Reviewing a minibinder against a response regulator receiver domain

A lysine projects from a helix at this site, its long hydrocarbon stem and charged tip surrounded by mostly nonpolar neighbors. It belongs to a response regulator receiver domain-containing protein from Cyclobacteriaceae, the target of a 67-residue minibinder. All structures here were modeled, and every verdict on binding is a prediction drawn from those models rather than a measurement.

Target sequence, possibly one domain of the full protein: MWQLKDNYKHMKVFLIDDQKITNVLNRKYLSMIREDLEIFDFDDPELAMAALETERPELIFLDLNMPIVSGWDILTFMRKRKIEIPVIILTSSNSLQDREKANLFHNVFSFQLKPLTKNGFNDLLQGYYLLDDSSTARKKTG

Starting binder sequence: MSAFEEFLLVLVAAKKDGEVTPEDVREAYKQYVRLFRSLRRSGELSPDSGYLLTFSEFERELERLAQ

Structure prediction before any mutation:
Amino acid sequence: MWQLKDNYKHMKVFLIDDQKITNVLNRKYLSMIREDLEIFDFDDPELAMAALETERPELIFLDLNMPIVSGWDILTFMRKRKIEIPVIILTSSNSLQDREKANLFHNVFSFQLKPLTKNGFNDLLQGYYLLDDSSTARKKTG
Amino acid sequence: MSAFEEFLLVLVAAKKDGEVTPEDVREAYKQYVRLFRSLRRSGELSPDSGYLLTFSEFERELERLAQ
């Protein structure tokens, strides 16, 4: 007789960055903060987009500057498909134009410069979890 | 511990786990430079934190810490 355990909740997190070392470092930071994360790394944005349709992550860390398929292309894809999974942009871009463009995407909850620090990851995860009025999605200010 | 010391410790841990190729060290250095400059600009580096390492110095320190 199999023992059914609910697959409680390893929160699924996508790390999407074409630079493998960035995904490695970010996974290390996240693992130091939370042992219960199920972390999926993508250094190929096309594989990340395919996985978005099947894995249903709860949070995405997304680089903008990727060759061929940019982070902007992924955000546009998500909007066209009505995939409203929360996105944290984590990128080397420091332009005001990129920050203003990111505000046009309703599912972008934060715009961060890489490298993000341990405290930076911790603050973002705590902000995501502090949903006193709702436990399903973060749709409130601050 | 400063945010840049944490960056080095995380990178050392990745290197000890065999997850850092020589090619990766150059990219890690670029991220180190961005972090250092960000912290200097914000005033979060103490005067005694030293100067921005060169790439060669960064490589040596990474090797020493991964010992």

The lysine is target K28. The binder's first helix lay across it and nearby L25, Y29 and M32, while the second helix met target Q19, I21 and T22 and the loop around P115. A script chose the changes, all in the binder, and made each variant from the working design, the best one so far.

The first variant combined A3I and E19Y. A3, early in the first helix, had rested on target T117, while E19, in the loop between the helices, had touched target V24 and formed a salt bridge with K28. Predicted affinity was lower than the working design's. I3 only grazed T117 and Y19 found no lasting partner. Binder A13 and L35 picked up contacts with K28 and T117, but these probably could not replace the charge pair.

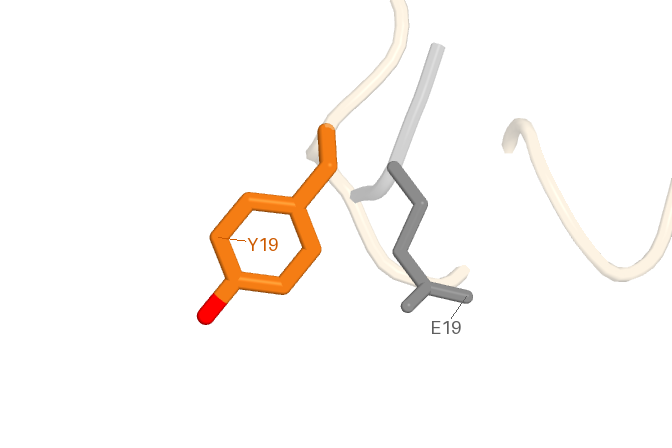
E19Y with the old binder laid onto the new pose, the old side chain gray and the new orange; target residues, blue in these close-ups, are too distant to be drawn. The close-ups each come from a single predicted structure, whose polar contacts are dashed; only those that persist from model to model count as bonds in the text.

Next came D17N, E19L and L35I. D17, at the end of the first helix, and E19 had both paired with target K28, and L35, in the second helix, had leaned on target P115. This binder was predicted to underperform the working design badly. It could not be placed on the target with confidence. Neutralizing both of the lysine's partners is a plausible cause, though L35I may have contributed.

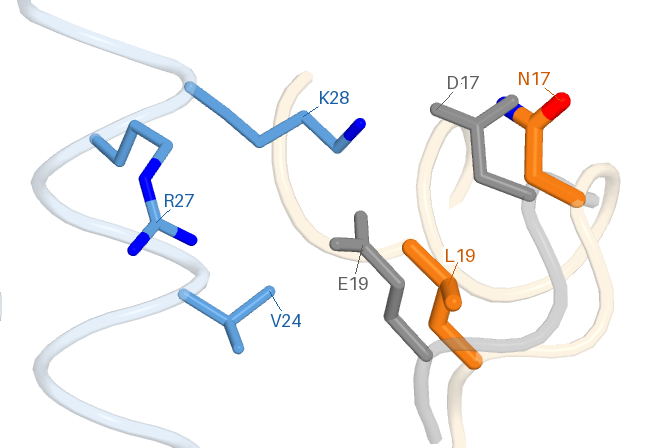
E19L and D17N laid onto the earlier pose, near target V24, R27 and K28.

L11Q, D17S and Q31Y replaced a leucine lying against target L25, an acid paired with K28, and a second-helix glutamine that hydrogen-bonded to target T22 and touched P115. Carrying these, the binder was expected to be much weaker. No reliable pose emerged. A polar group on a nonpolar patch, a missing charge and a bulky ring could each have done harm.

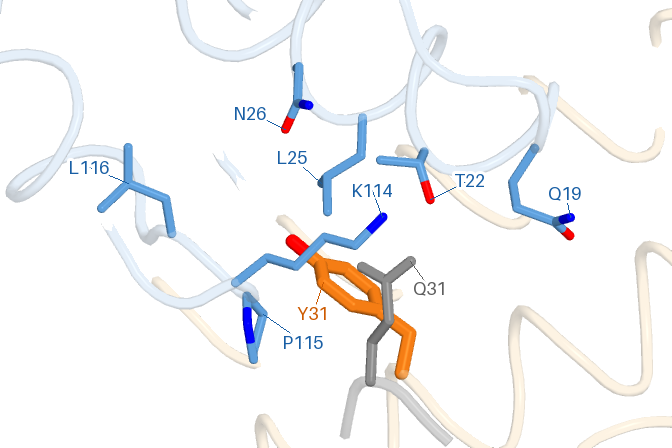
Q31Y among target Q19, T22, L25, N26, K114, P115 and L116.

D17R and D24P altered the same partner of K28 and a second-helix aspartate that had sat against target I21. The prediction was that the binder might well hold the target far less avidly. It settled in a different pose, with neither new residue in steady contact. Arginine would be expected to repel the lysine, and proline may have strained the helix.

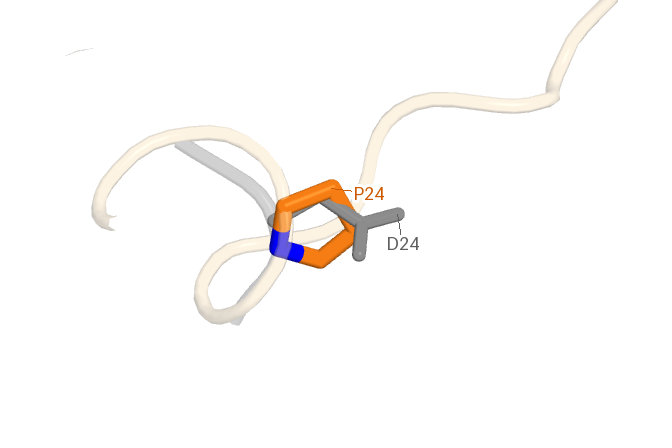
D24P with the old binder laid onto the new pose, and no target residue near enough to draw.

A13H and A14G changed adjacent first-helix alanines, the former just brushing target K28 and the latter packed against it. Computed affinity was much lower, and the model offered no trustworthy placement. Glycine removes the contacting methyl group and tends to loosen helices, while histidine may have crowded the lysine.

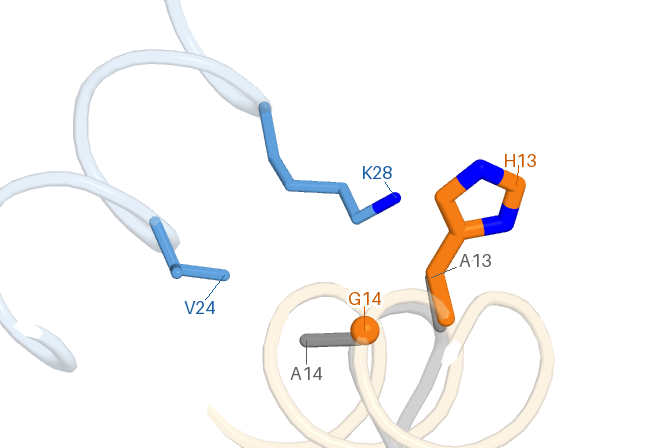
A14G and A13H laid onto the earlier pose, beside target V24 and K28.

Another variant joined E6Y, V20D and Q31T. E6 had lain against target K118, loop residue V20 had grazed target I21, and Q31 had met T22 and P115. In the prediction it fell far short of the working design. With no dependable pose, the cause remained open, although losing an acid beside a lysine and adding a charge near an isoleucine both looked unfavorable.

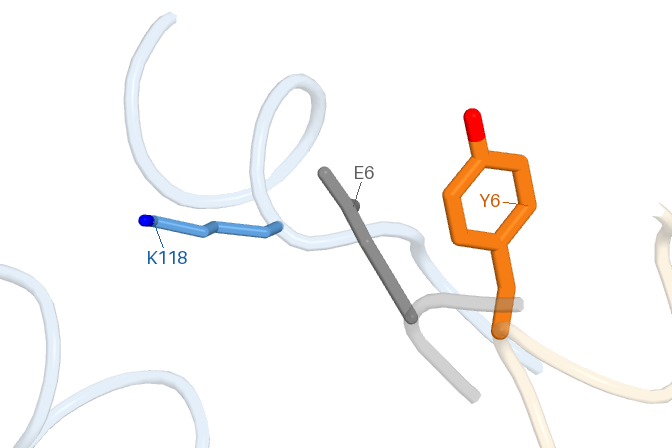
E6Y laid onto the earlier pose, next to target K118.

A14V and L35F enlarged the residues that touched target K28 and P115, respectively. The result was probably a much weaker binder, according to the model. V14 reached target I21 and V24 as well as K28, F35 added T117, and binder R34 gained target S92. However, binder F7 left L25, and E19 lost both V24 and its salt bridge. The extra bulk seemed to have displaced more valuable contacts than it created.

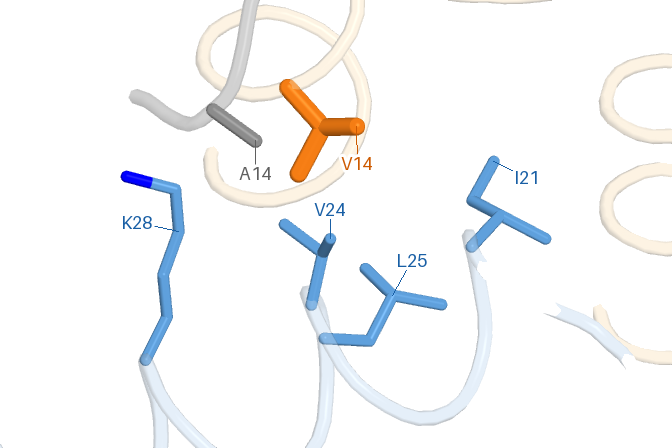
A14V with target I21, V24, L25 and K28.

A3L, D17E and E27D changed the alanine on target T117, the aspartate paired with K28, and a second-helix glutamate lying against target Q19 and I21. This binder was predicted to bind less avidly. L3 still touched T117 and E17 kept the salt bridge, but D27 scarcely reached either partner. Its shorter reach may have been the cost, though the other changes were not cleared.

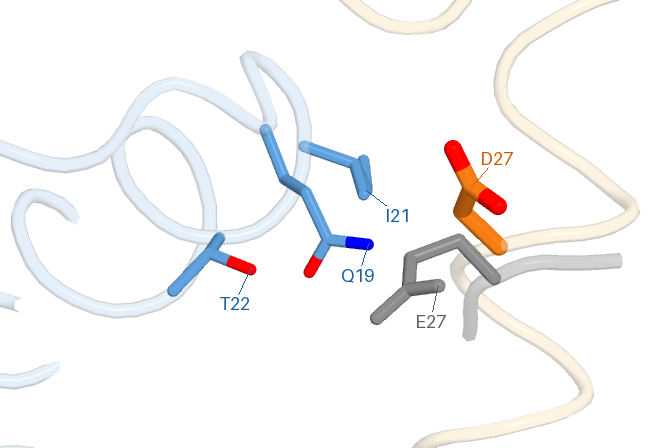
E27D near target Q19, I21 and T22.

D17S and L35F were then tried together, at the salt bridge to target K28 and the contact with P115. Predicted affinity dropped sharply, and the pose was too uncertain to interpret. Serine cannot supply the charge, but each change had also appeared in another poor variant, so neither could take the blame alone.

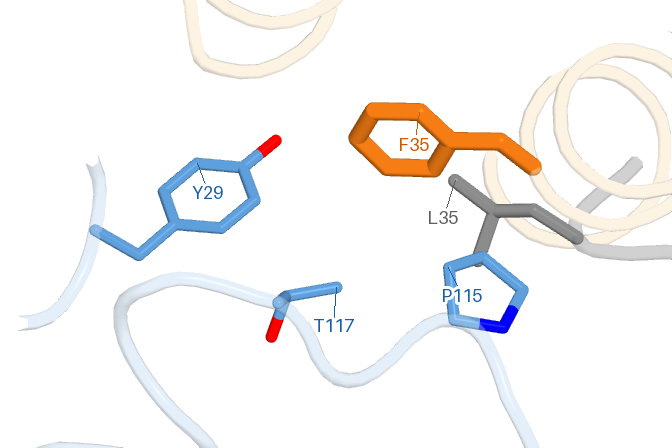
L35F with target Y29, P115 and T117.

F7M, E27L and Q31R replaced the first-helix ring on target L25 and the polar residues facing Q19, I21, T22 and P115. The modeled binder underperformed the working design by a wide margin. It had no convincing pose. Flexible methionine may have covered L25 less well, and arginine may have been too long and charged for the space by T22.

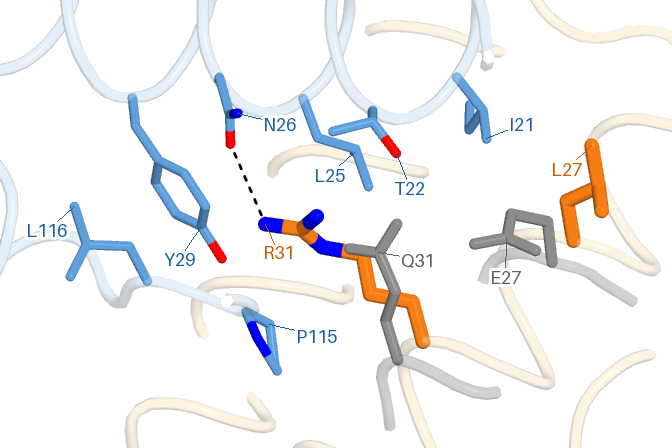
Q31R and E27L with target I21, T22, L25, N26, Y29, P115 and L116.

E6M and F7V changed neighbors that had rested on target K118 and L25. With both, the binder was expected to be far weaker. Its position on the target could not be established. Valine is shorter than phenylalanine and less comfortable in a helix, and methionine offers the lysine no countercharge, so either might have mattered.

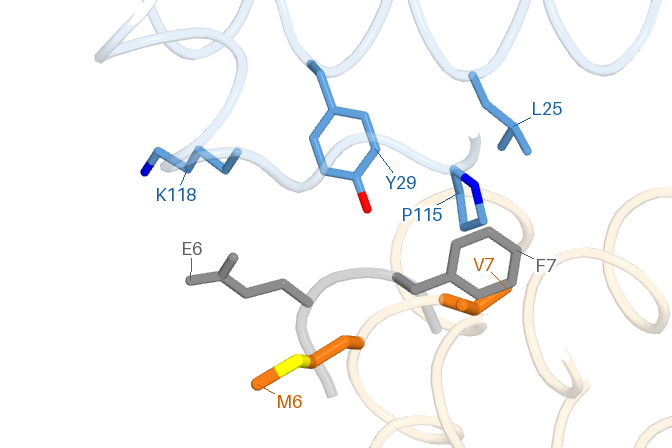
E6M and F7V laid onto the earlier pose, with target L25, Y29, P115 and K118.

E19N and E27D altered the loop acid on target V24 and K28 and the glutamate on Q19 and I21. The model suggested less avid binding. N19 made no persistent contact, while D27 hydrogen-bonded to Q19 but no longer packed against I21, and binder A13 moved against K28. The new hydrogen bond apparently did not repay the lost salt bridge and packing.

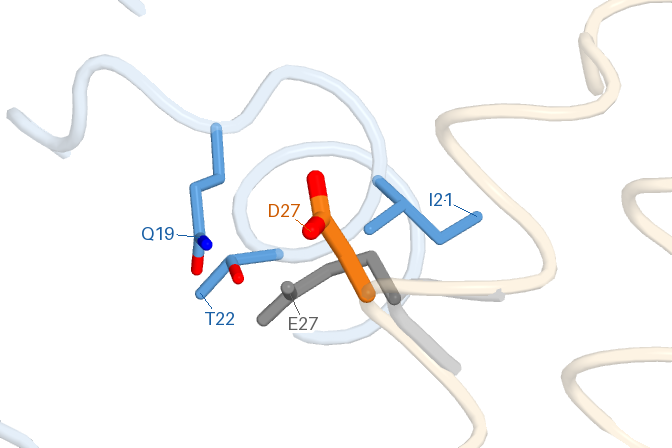
E27D beside target Q19, I21 and T22.

V10L and A14W both lay in the first helix, where V10 had nestled among target L25, K28, Y29 and M32, and A14 had touched K28. Affinity was computed to be far lower. L10 kept the same neighbors, W14 lay on target I21 and V24 instead of K28, and binder L35 gained T117. Both D17 and E19 lost their salt bridges, and E19 also left V24. As with A14V, a larger residue at 14 coincided with broken pairing, suggesting little room there.

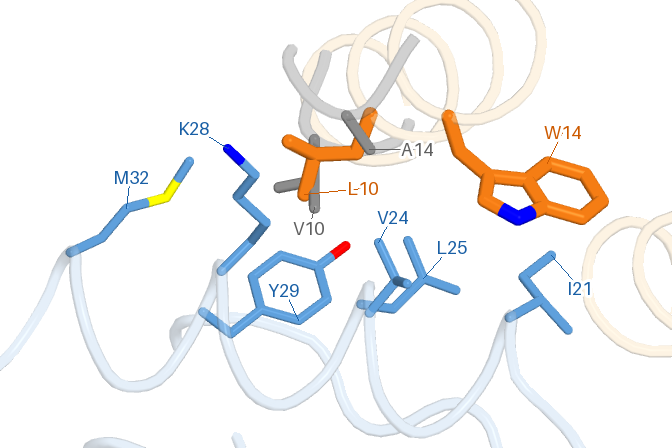
V10L and A14W with target I21, V24, L25, K28, Y29 and M32.

A3I, E6F and L35I changed the residues on target T117, K118 and P115, respectively. This binder was predicted to trail the working design badly. The pose shifted, with F6 occupying the L25, K28, Y29 and M32 patch, I3 out of contact, and I35 on P115 and T117. Binder V10 traded K28 and Y29 for V24, and L11 left L25. Binder E19 gained a backbone hydrogen bond with target K20, and Q31 reached L25. The new ring may have competed for the valine's place and pulled the helix out of register.

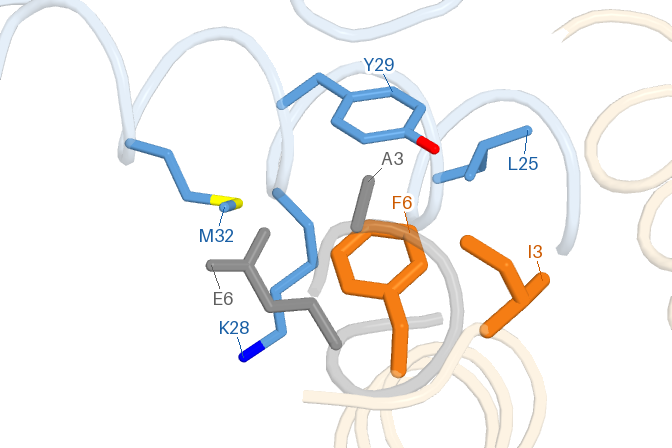
E6F and A3I with the old binder laid onto the new pose, near target L25, K28, Y29 and M32.

A3P and A13S replaced the alanine on target T117 and the one that brushed K28. Carrying them, the binder was predicted to be stronger, and it became the working design. P3 only skimmed T117, while S13 packed against K28 and hydrogen-bonded to it. A small hydroxyl could plausibly engage the lysine without crowding its acidic partners, and proline is often tolerated in a helix's first turn. Neither change was tested alone.

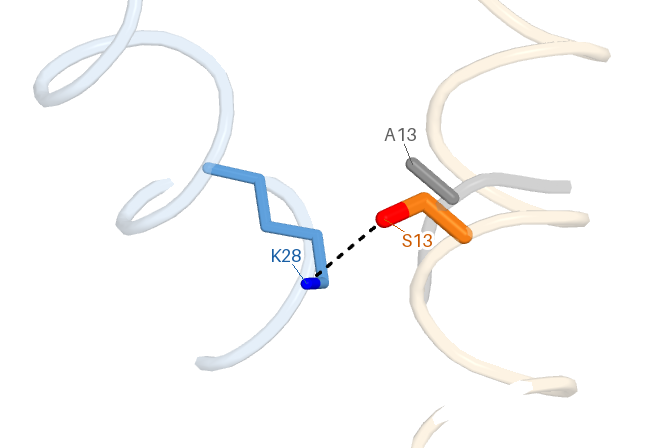
A13S beside target K28.

F7Y and S13Q followed. In the new working design, F7 touched target L25 and P115, and S13 held its hydrogen bond to K28. The variant was expected to bind about as before and was not adopted. Y7 kept L25 but not P115, and Q13 barely reached K28. An aromatic ring on L25 seemed sufficient, and the serine's hydrogen bond looked dispensable unless tyrosine had offset its loss.

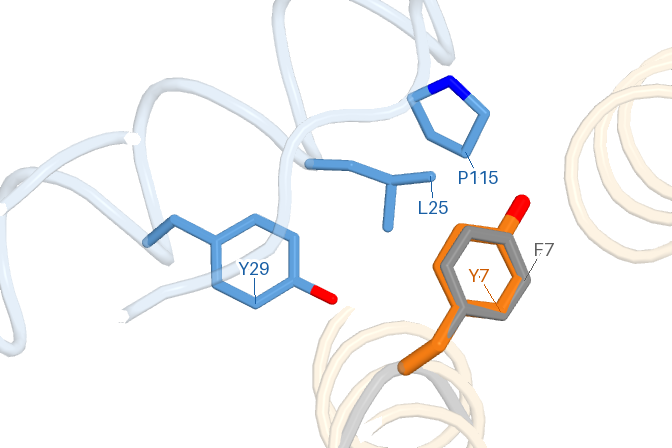
F7Y with target L25, Y29 and P115.

F4L, E27Q and Q31L came next. F4 had no regular target contact, E27 now hydrogen-bonded to target Q19 and lay against it and I21, and Q31 bonded to T22 and touched P115. Predicted affinity was higher, and all three changes were carried forward. L4 stayed out of contact, Q27 only grazed Q19 and I21, L31 packed on T22, and binder F7 lost P115. The contacts did not explain the gain, though leucine may be cheaper to bury than glutamine and favors a helix.

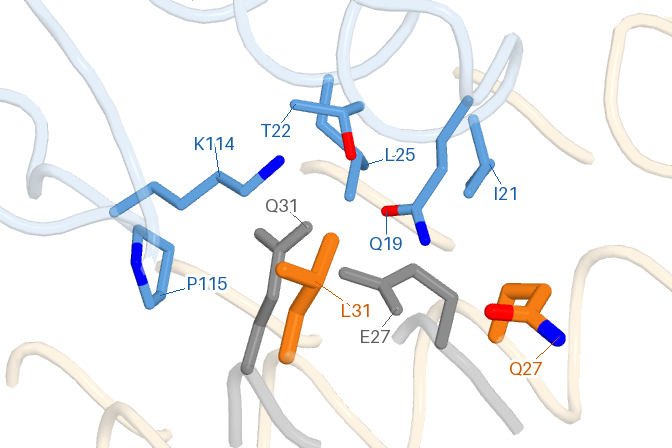
Q31L and E27Q with target Q19, I21, T22, L25, K114 and P115.

F7H and Q27N changed the ring on target L25 and the glutamine grazing Q19 and I21. The binder was predicted to underperform the working design severely. H7 made only glancing contact with L25 and Y29, and N27 with I21. Since Q27 had offered little contact to lose, the smaller, more polar ring at 7 was the likelier cause.

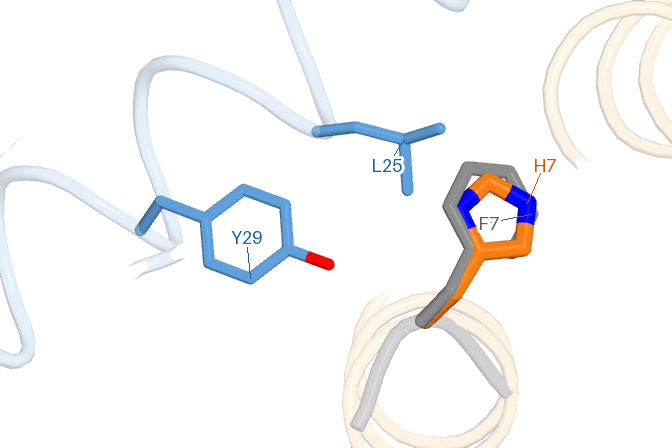
F7H with target L25 and Y29.

The best design overall carried A3P, F4L, A13S, E27Q and Q31L. It was predicted to bind better than the start, with a confidently modeled interface.

Final binder sequence: MSPLEEFLLVLVSAKKDGEVTPEDVRQAYKLYVRLFRSLRRSGELSPDSGYLLTFSEFERELERLAQ

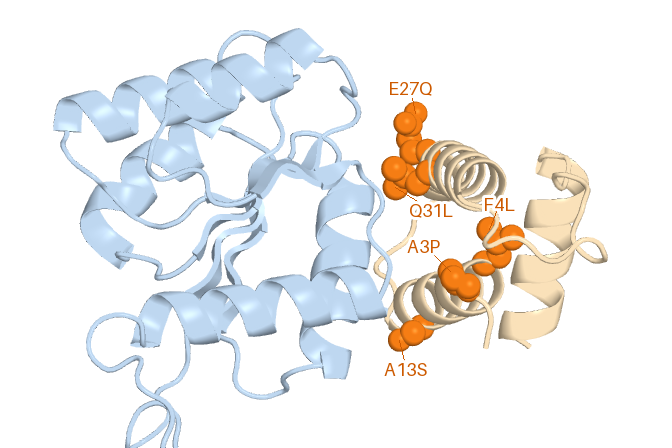
The final complex, target pale blue and binder pale orange, with side chains that differ from the start as orange spheres.

For this target, the predictions favored a binder that surrounded K28 with acids at 17 and 19 and a small alanine at 14. In the final model, binder E19 also paired with target R27 and touched V24. The nonpolar patch was best served by valine at 10, among target L25, K28, Y29 and M32, with leucine at 11 and phenylalanine or possibly tyrosine at 7 covering L25. Binder E6 lay against target Y29 and K118 and hydrogen-bonded to the K118 backbone. Along the second helix, D24 met target I21, L31 met T22, and R34 met S92 and P115. Serine at 13 came with an improvement, but its hydrogen bond was not among the final contacts.

The predictions argued against removing or reversing the charges at 17 and 19, replacing alanine 14, putting smaller or much more polar side chains at 7, trading E6 for a hydrophobic residue, shortening residue 27, or replacing L35 with isoleucine or phenylalanine. Every variant combined changes, so these preferences remain inferences, best supported around target K28 and L25.